Client: A histidine sits on one of the target's helices, among glutamates and hydrophobic side chains. How does my 64-residue minibinder meet it?

The target, a YdhG-like domain-containing protein from Bacteroidota: MIRIAEDFITNLPPGEKQLVEALRSIVLSCSPAFVEKLSYGVPYYFLHRRVCFIWPASAGAAGIDEGVLLGFCYGNLLSNEQGLLEIDGRKQVYMITIRELSDIKPELFCEIIHEAILVDEGFRKK

The starting binder: NLAARLERVRERYARYEERMRARFEELERQRGGPNPGLERRFEEVIASIYAQERRALALLRAAN

In silico complex, binder last:
Amino acid sequence: MIRIAEDFITNLPPGEKQLVEALRSIVLSCSPAFVEKLSYGVPYYFLHRRVCFIWPASAGAAGIDEGVLLGFCYGNLLSNEQGLLEIDGRKQVYMITIRELSDIKPELFCEIIHEAILVDEGFRKK
Amino acid sequence: NLAARLERVRERYARYEERMRARFEELERQRGGPNPGLERRFEEVIASIYAQERRALALLRAAN
């Protein structure tokens, strides 16, 4: 439901709000089929399974003091040819830390998201 | 100058499409050959790339 995510964004600190709005626009631009839901209190984007999420520092439990994470739920299945996914010892969920607008690389982020969309098709039940 | 900048955008999106096609072909091999669901999803990704390219070209023209 778009309203639920809009309420979440409205209540963010201004710096996070700007970043989350930019990231959300990028994610939604990559596929009209994404279903946006709050999971763990933050926006998650679904096709067959969870594909990616946007996790601001203010939501807590993010491991960052400021900024926003763009996370990929099955990051371990992505090529990381762009070199942007932070692995940080994780087995599956890989992230990009966004601290300011200049950290947002719309074309490169869409490459990663498009790859994740293709990978997600492998989760379709036969 | 504008023409050169437009051509650089087109080249960037052509490489993007090539990378995505290569990834699609790899996933097809992993699944044992042609897969209609994966093919449809790939077509949607390609359409999205083309839409992004059109927007990028339009913004560049509007700025000049």

Consultant: All structures and binding changes here are computed predictions, unconfirmed by measurement. That histidine is H114, and it hydrogen bonds with binder Y16 and S48, one from each binder helix. Binder M20 and V45 cover both H114 and target L118, while binder arginines pair with target E107, E111, E115 and E121. Each trial is compared with the baseline, the best design so far.

Client: What does A to V at position 56 do?

Consultant: Binder A56, in the second helix, has no stable target contact. The predicted effect is neutral, so the baseline stays. Valine only grazes target E107, probably too lightly to matter.

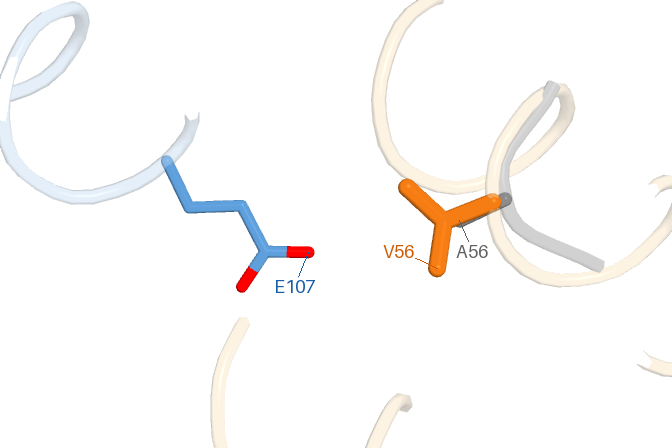
A to V at position 56 near target E107, with the old side chain gray, the new one orange and target residues blue. Only one of the repeated predictions is pictured each time, with dashes for its possible hydrogen bonds; the description keeps to bonds found in a majority of the models.

Client: And R to G at position 15?

Consultant: Binder R15, in the first helix, also lacks a lasting contact. Here the predicted effect is positive, and G15 joins the baseline. Glycine makes no contact either, but binder V45 now rests against target I117, so the benefit may be indirect.

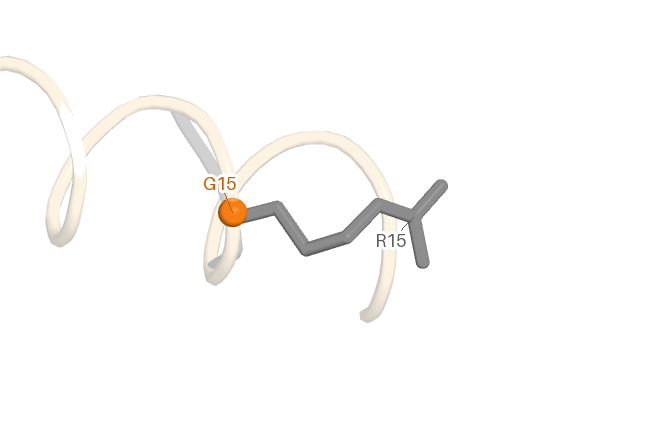
R to G at position 15, with no target residue close enough to draw.

Client: What about Y to W at position 16 with R to N at position 23?

Consultant: Binder Y16 lies against target E111 and hydrogen bonds to H114 and the backbone of C110 and E111. Binder R23 forms a salt bridge with target E115 and bonds to the L77 backbone. The predicted effect is strongly negative. The variant cannot be placed reliably; a bulkier ring or a lost charge pair could be responsible.

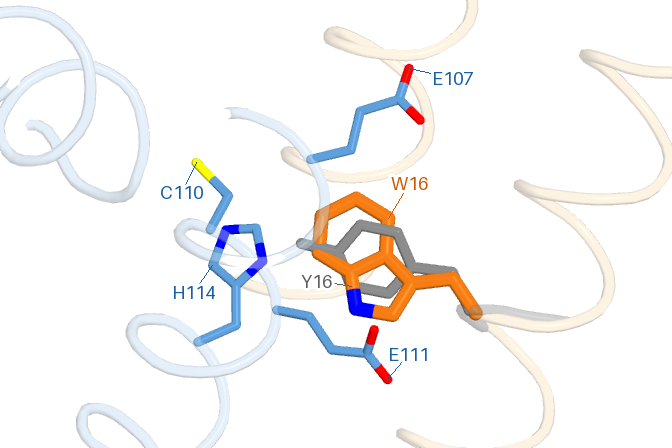
Y to W at position 16, laid onto the earlier design's pose beside target E107, C110, E111 and H114.

Client: How does M to L at position 20 fare?

Consultant: Binder M20 reaches from the first helix across target H114, E115 and L118. This substitution has a negative predicted effect. Leucine keeps H114 and L118 but loses E115, and binder V45 leaves target L118. Flexible, unbranched methionine probably follows this surface better.

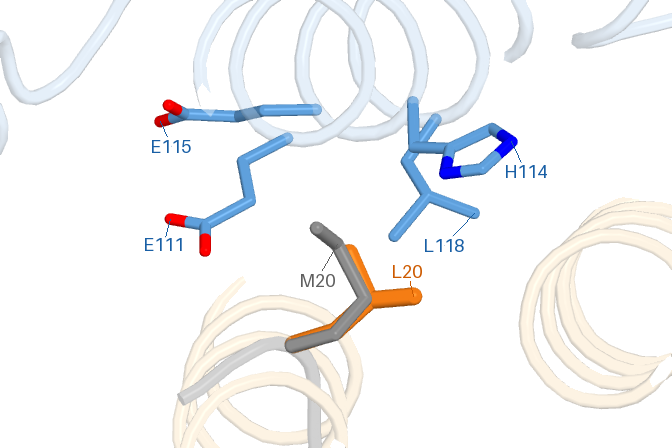
M to L at position 20, with target E111, H114, E115 and L118.

Client: What happens with Y to R at position 16?

Consultant: This removes the tyrosine bonded to target C110, E111 and H114. The predicted effect is positive, and R16 is carried forward. Arginine only brushes those residues and E107, so direct contacts do not explain the gain. Its charge may suit the nearby glutamates.

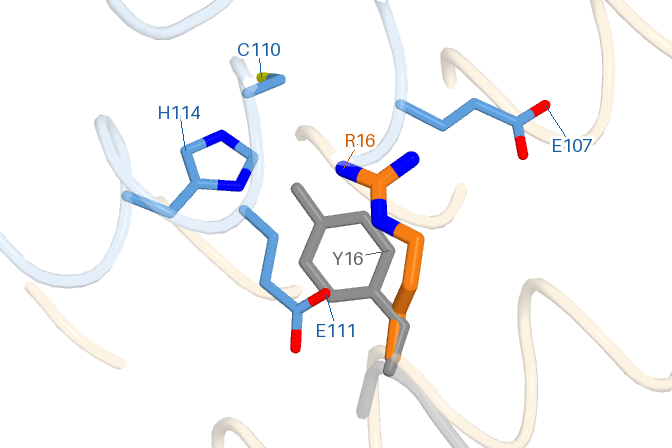
Y to R at position 16, with target E107, C110, E111 and H114.

Client: Suppose M to L at position 20 comes with R to V at position 41?

Consultant: Binder M20 now touches target E111, H114, E115 and L118. Binder R41, in the second helix, lies against target L47 and I117, hydrogen bonds to H48 and the I117 backbone, and forms salt bridges with D120 and E121. For the pair, the predicted effect is negative. Leucine retains only H114 and L118, and valine only E121. Leucine was already unfavorable alone, so valine's share is unclear.

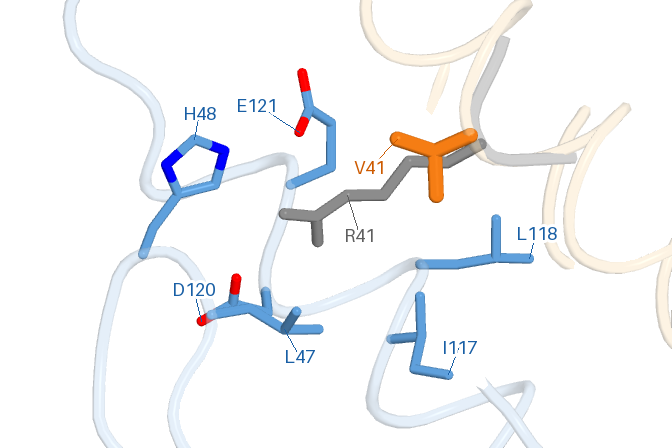
R to V at position 41, with target L47, H48, I117, L118, D120 and E121.

Client: And R to V at position 41 with I to V at position 49?

Consultant: Binder R41 holds that same network, while I49, further along its helix, skims target H114. The predicted effect is negative by a wide margin. V41 touches only target E121, V49 still skims H114, and binder L38 and V45 both lose target L118. Two shorter side chains may loosen this helix's fit, though neither can be singled out.

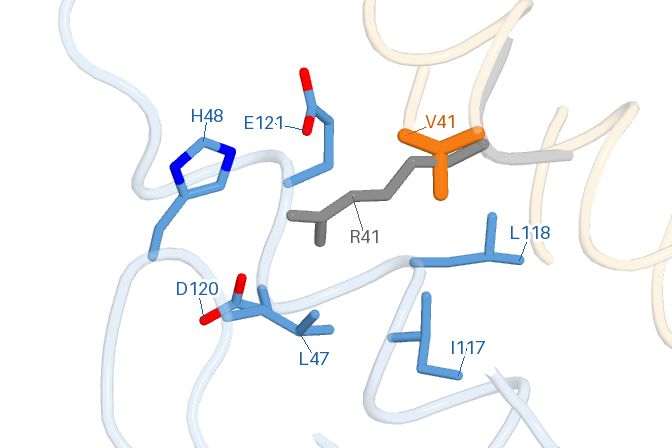
R to V at position 41, near target L47, H48, I117, L118, D120 and E121.

Client: What comes of E to K at position 17?

Consultant: Binder E17, in the first helix, has no regular partner on the target. The predicted effect is neutral, leaving the baseline as it is. Lysine finds no partner either, which may be why reversing the charge matters little.

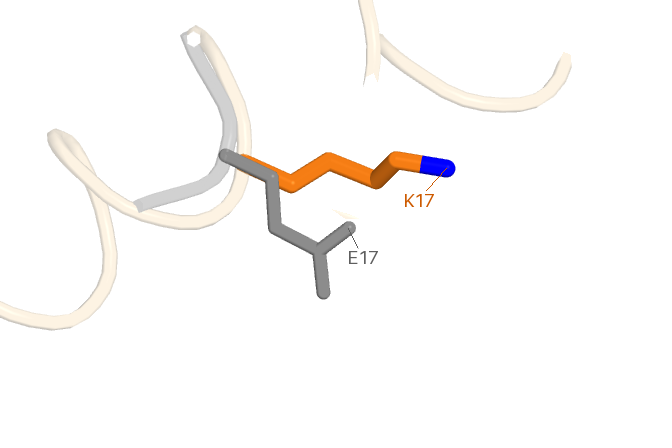
E to K at position 17, with no target residue near enough to show.

Client: How about Q to L at position 52?

Consultant: Binder Q52, in the second helix, lightly touches target S29, C30, C110 and H114. The predicted effect comes out negative. Leucine brushes only C110 and H114, suggesting that glutamine's polar tip is more at home near S29.

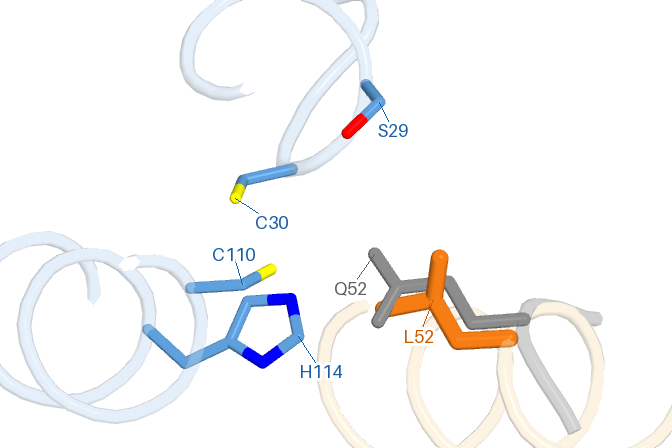
Q to L at position 52, with target S29, C30, C110 and H114.

Client: And I to P at position 49?

Consultant: Binder I49 makes only glancing contact with target H114. The predicted effect is strongly negative, and no dependable binding arrangement emerges. Proline lacks the backbone hydrogen a helix needs, so it probably distorts the second helix.

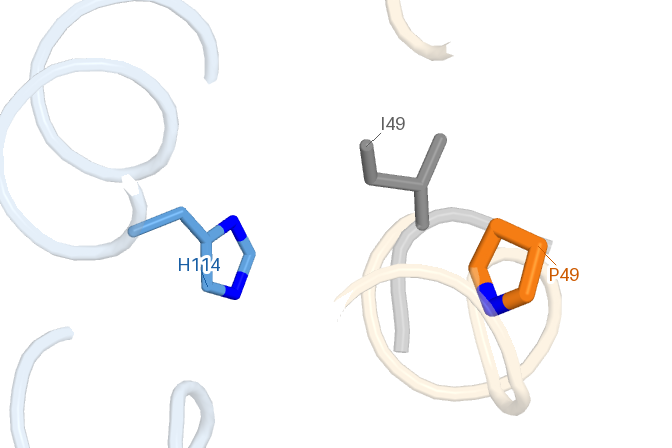
I to P at position 49, beside target H114.

Client: What does Q to K at position 52 give?

Consultant: Again, binder Q52 sits loosely by target S29, C30, C110 and H114. A large negative effect is predicted. Yet lysine hydrogen bonds to S29 and presses against the other three. Elsewhere, binder M20 loses target E111 and binder L38 loses target L118, so the closer local fit may come at the wider interface's expense.

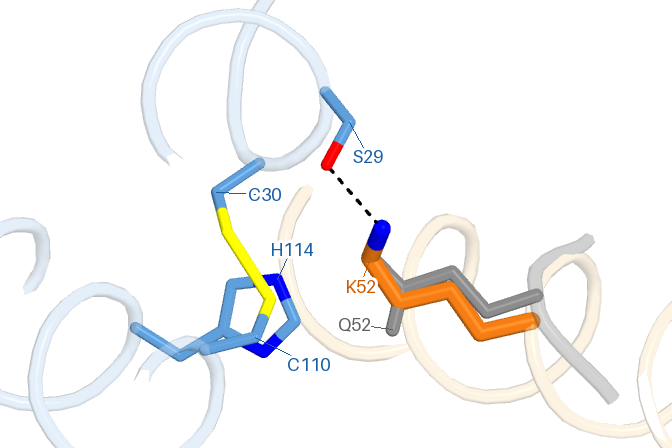
Q to K at position 52, with target S29, C30, C110 and H114.

Client: What if G to P at position 37 accompanies Q to L at position 52?

Consultant: Binder G37, early in the second helix, grazes target E121, and binder Q52 has the light contacts just described. Together, their predicted effect is negative. Proline meets target R124, while leucine skims S29, C110 and H114. Leucine alone is also unfavorable, so proline's own contribution is uncertain.

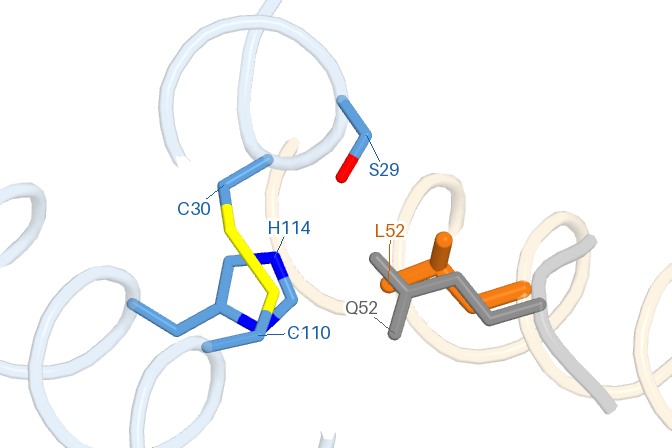
Q to L at position 52, near target S29, C30, C110 and H114.

Client: And R to W at position 41?

Consultant: Binder R41 pairs with target D120 and E121 and contacts L47, H48 and I117. The predicted effect is sharply negative. There is no trustworthy model of the complex, but the rigid ring may be too bulky for the space arginine threads through.

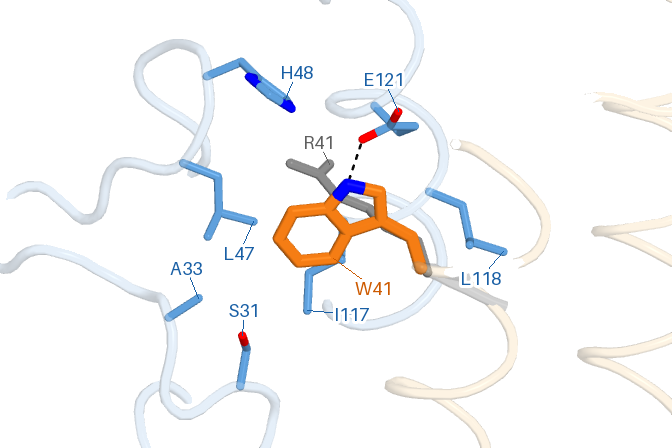
R to W at position 41, with target S31, A33, L47, H48, I117, L118 and E121.

Client: How does Q to T at position 52 compare?

Consultant: Binder Q52 just reaches target S29, C30, C110 and H114. This trial's predicted effect is strongly negative. Threonine holds no stable contact, and its branching near the backbone may also weaken the helix. With leucine and lysine, it suggests a preference for a fairly long, uncharged, polar side chain.

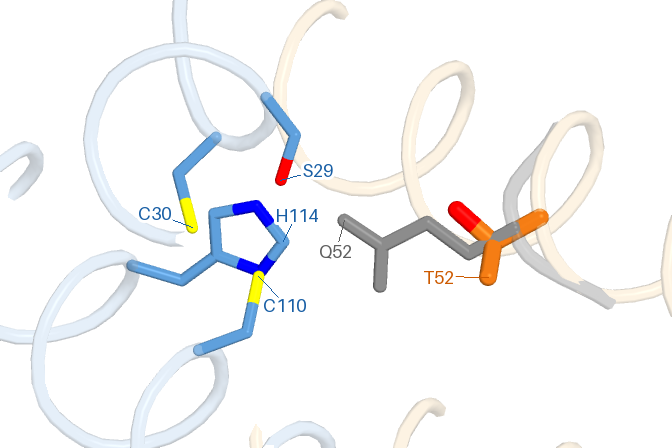
Q to T at position 52, with target S29, C30, C110 and H114.

Client: What about Y to A at position 13 with R to V at position 41?

Consultant: Binder Y13, in the first helix, lies against target E107 and hydrogen bonds to it. Binder R41 has its network around target D120 and E121. The predicted effect is positive, and both substitutions enter the baseline. Alanine makes no lasting contact, while valine now nestles against target I117 and L118 as well as E121. Removing tyrosine may let valine settle onto the hydrophobic patch it missed in earlier pairings, but neither substitution appears alone, so the credit belongs to the pair.

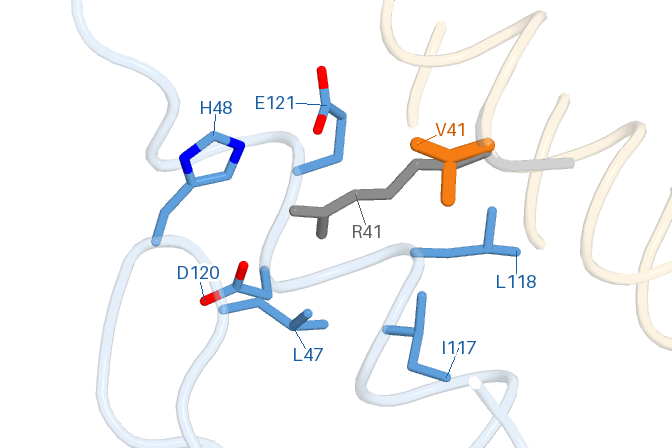
R to V at position 41, beside target L47, H48, I117, L118, D120 and E121.

Client: And S to G at position 48?

Consultant: Binder S48, midway along the second helix, hydrogen bonds to target H114. The predicted effect is large and negative. Glycine has no steady contact, and both the missing bond and a more flexible helix are plausible causes.

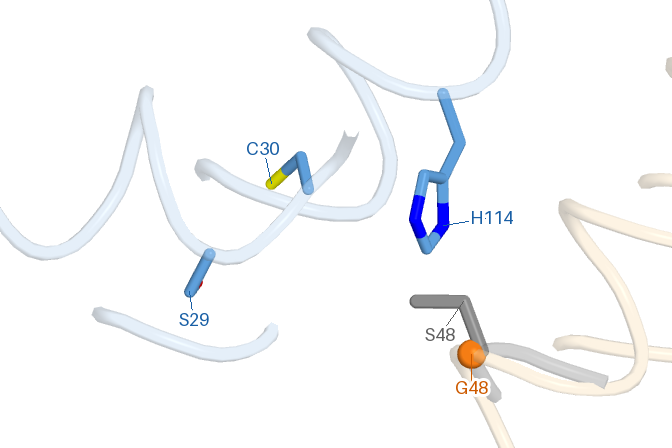
S to G at position 48, with target S29, C30 and H114.

Client: Which design is best overall?

Consultant: The one carrying G15, R16, A13 and V41. Its predicted effect relative to the start is strongly positive, and its interface is modelled with confidence.

Its sequence: NLAARLERVRERAAGREERMRARFEELERQRGGPNPGLERVFEEVIASIYAQERRALALLRAAN

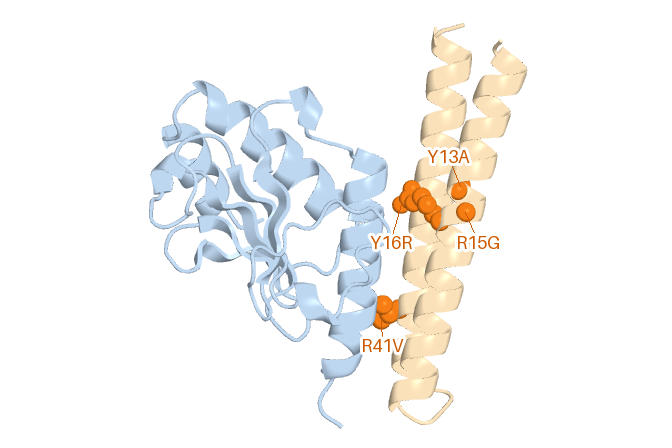
The final complex, with the target pale blue, the binder pale orange and side chains that differ from the start as orange spheres.

Client: So what does this target want from a binder?

Consultant: The predictions favor hydrophobic cover over target H114, I117 and L118, supplied by binder M20, L27, L38, V41 and V45, with binder S48 hydrogen bonding to the histidine. Alongside, binder R12, R19 and R23 pair with target E107, E111 and E115. They also favor glycine over arginine at binder position 15, arginine over tyrosine at 16, methionine over leucine at 20 and glutamine at 52. Valine at 41 is favored only in its pairing with alanine at 13. They argue against tryptophan at 41, glycine at 48, proline at 49, and leucine, lysine or threonine at 52, even where the replacement makes closer contact.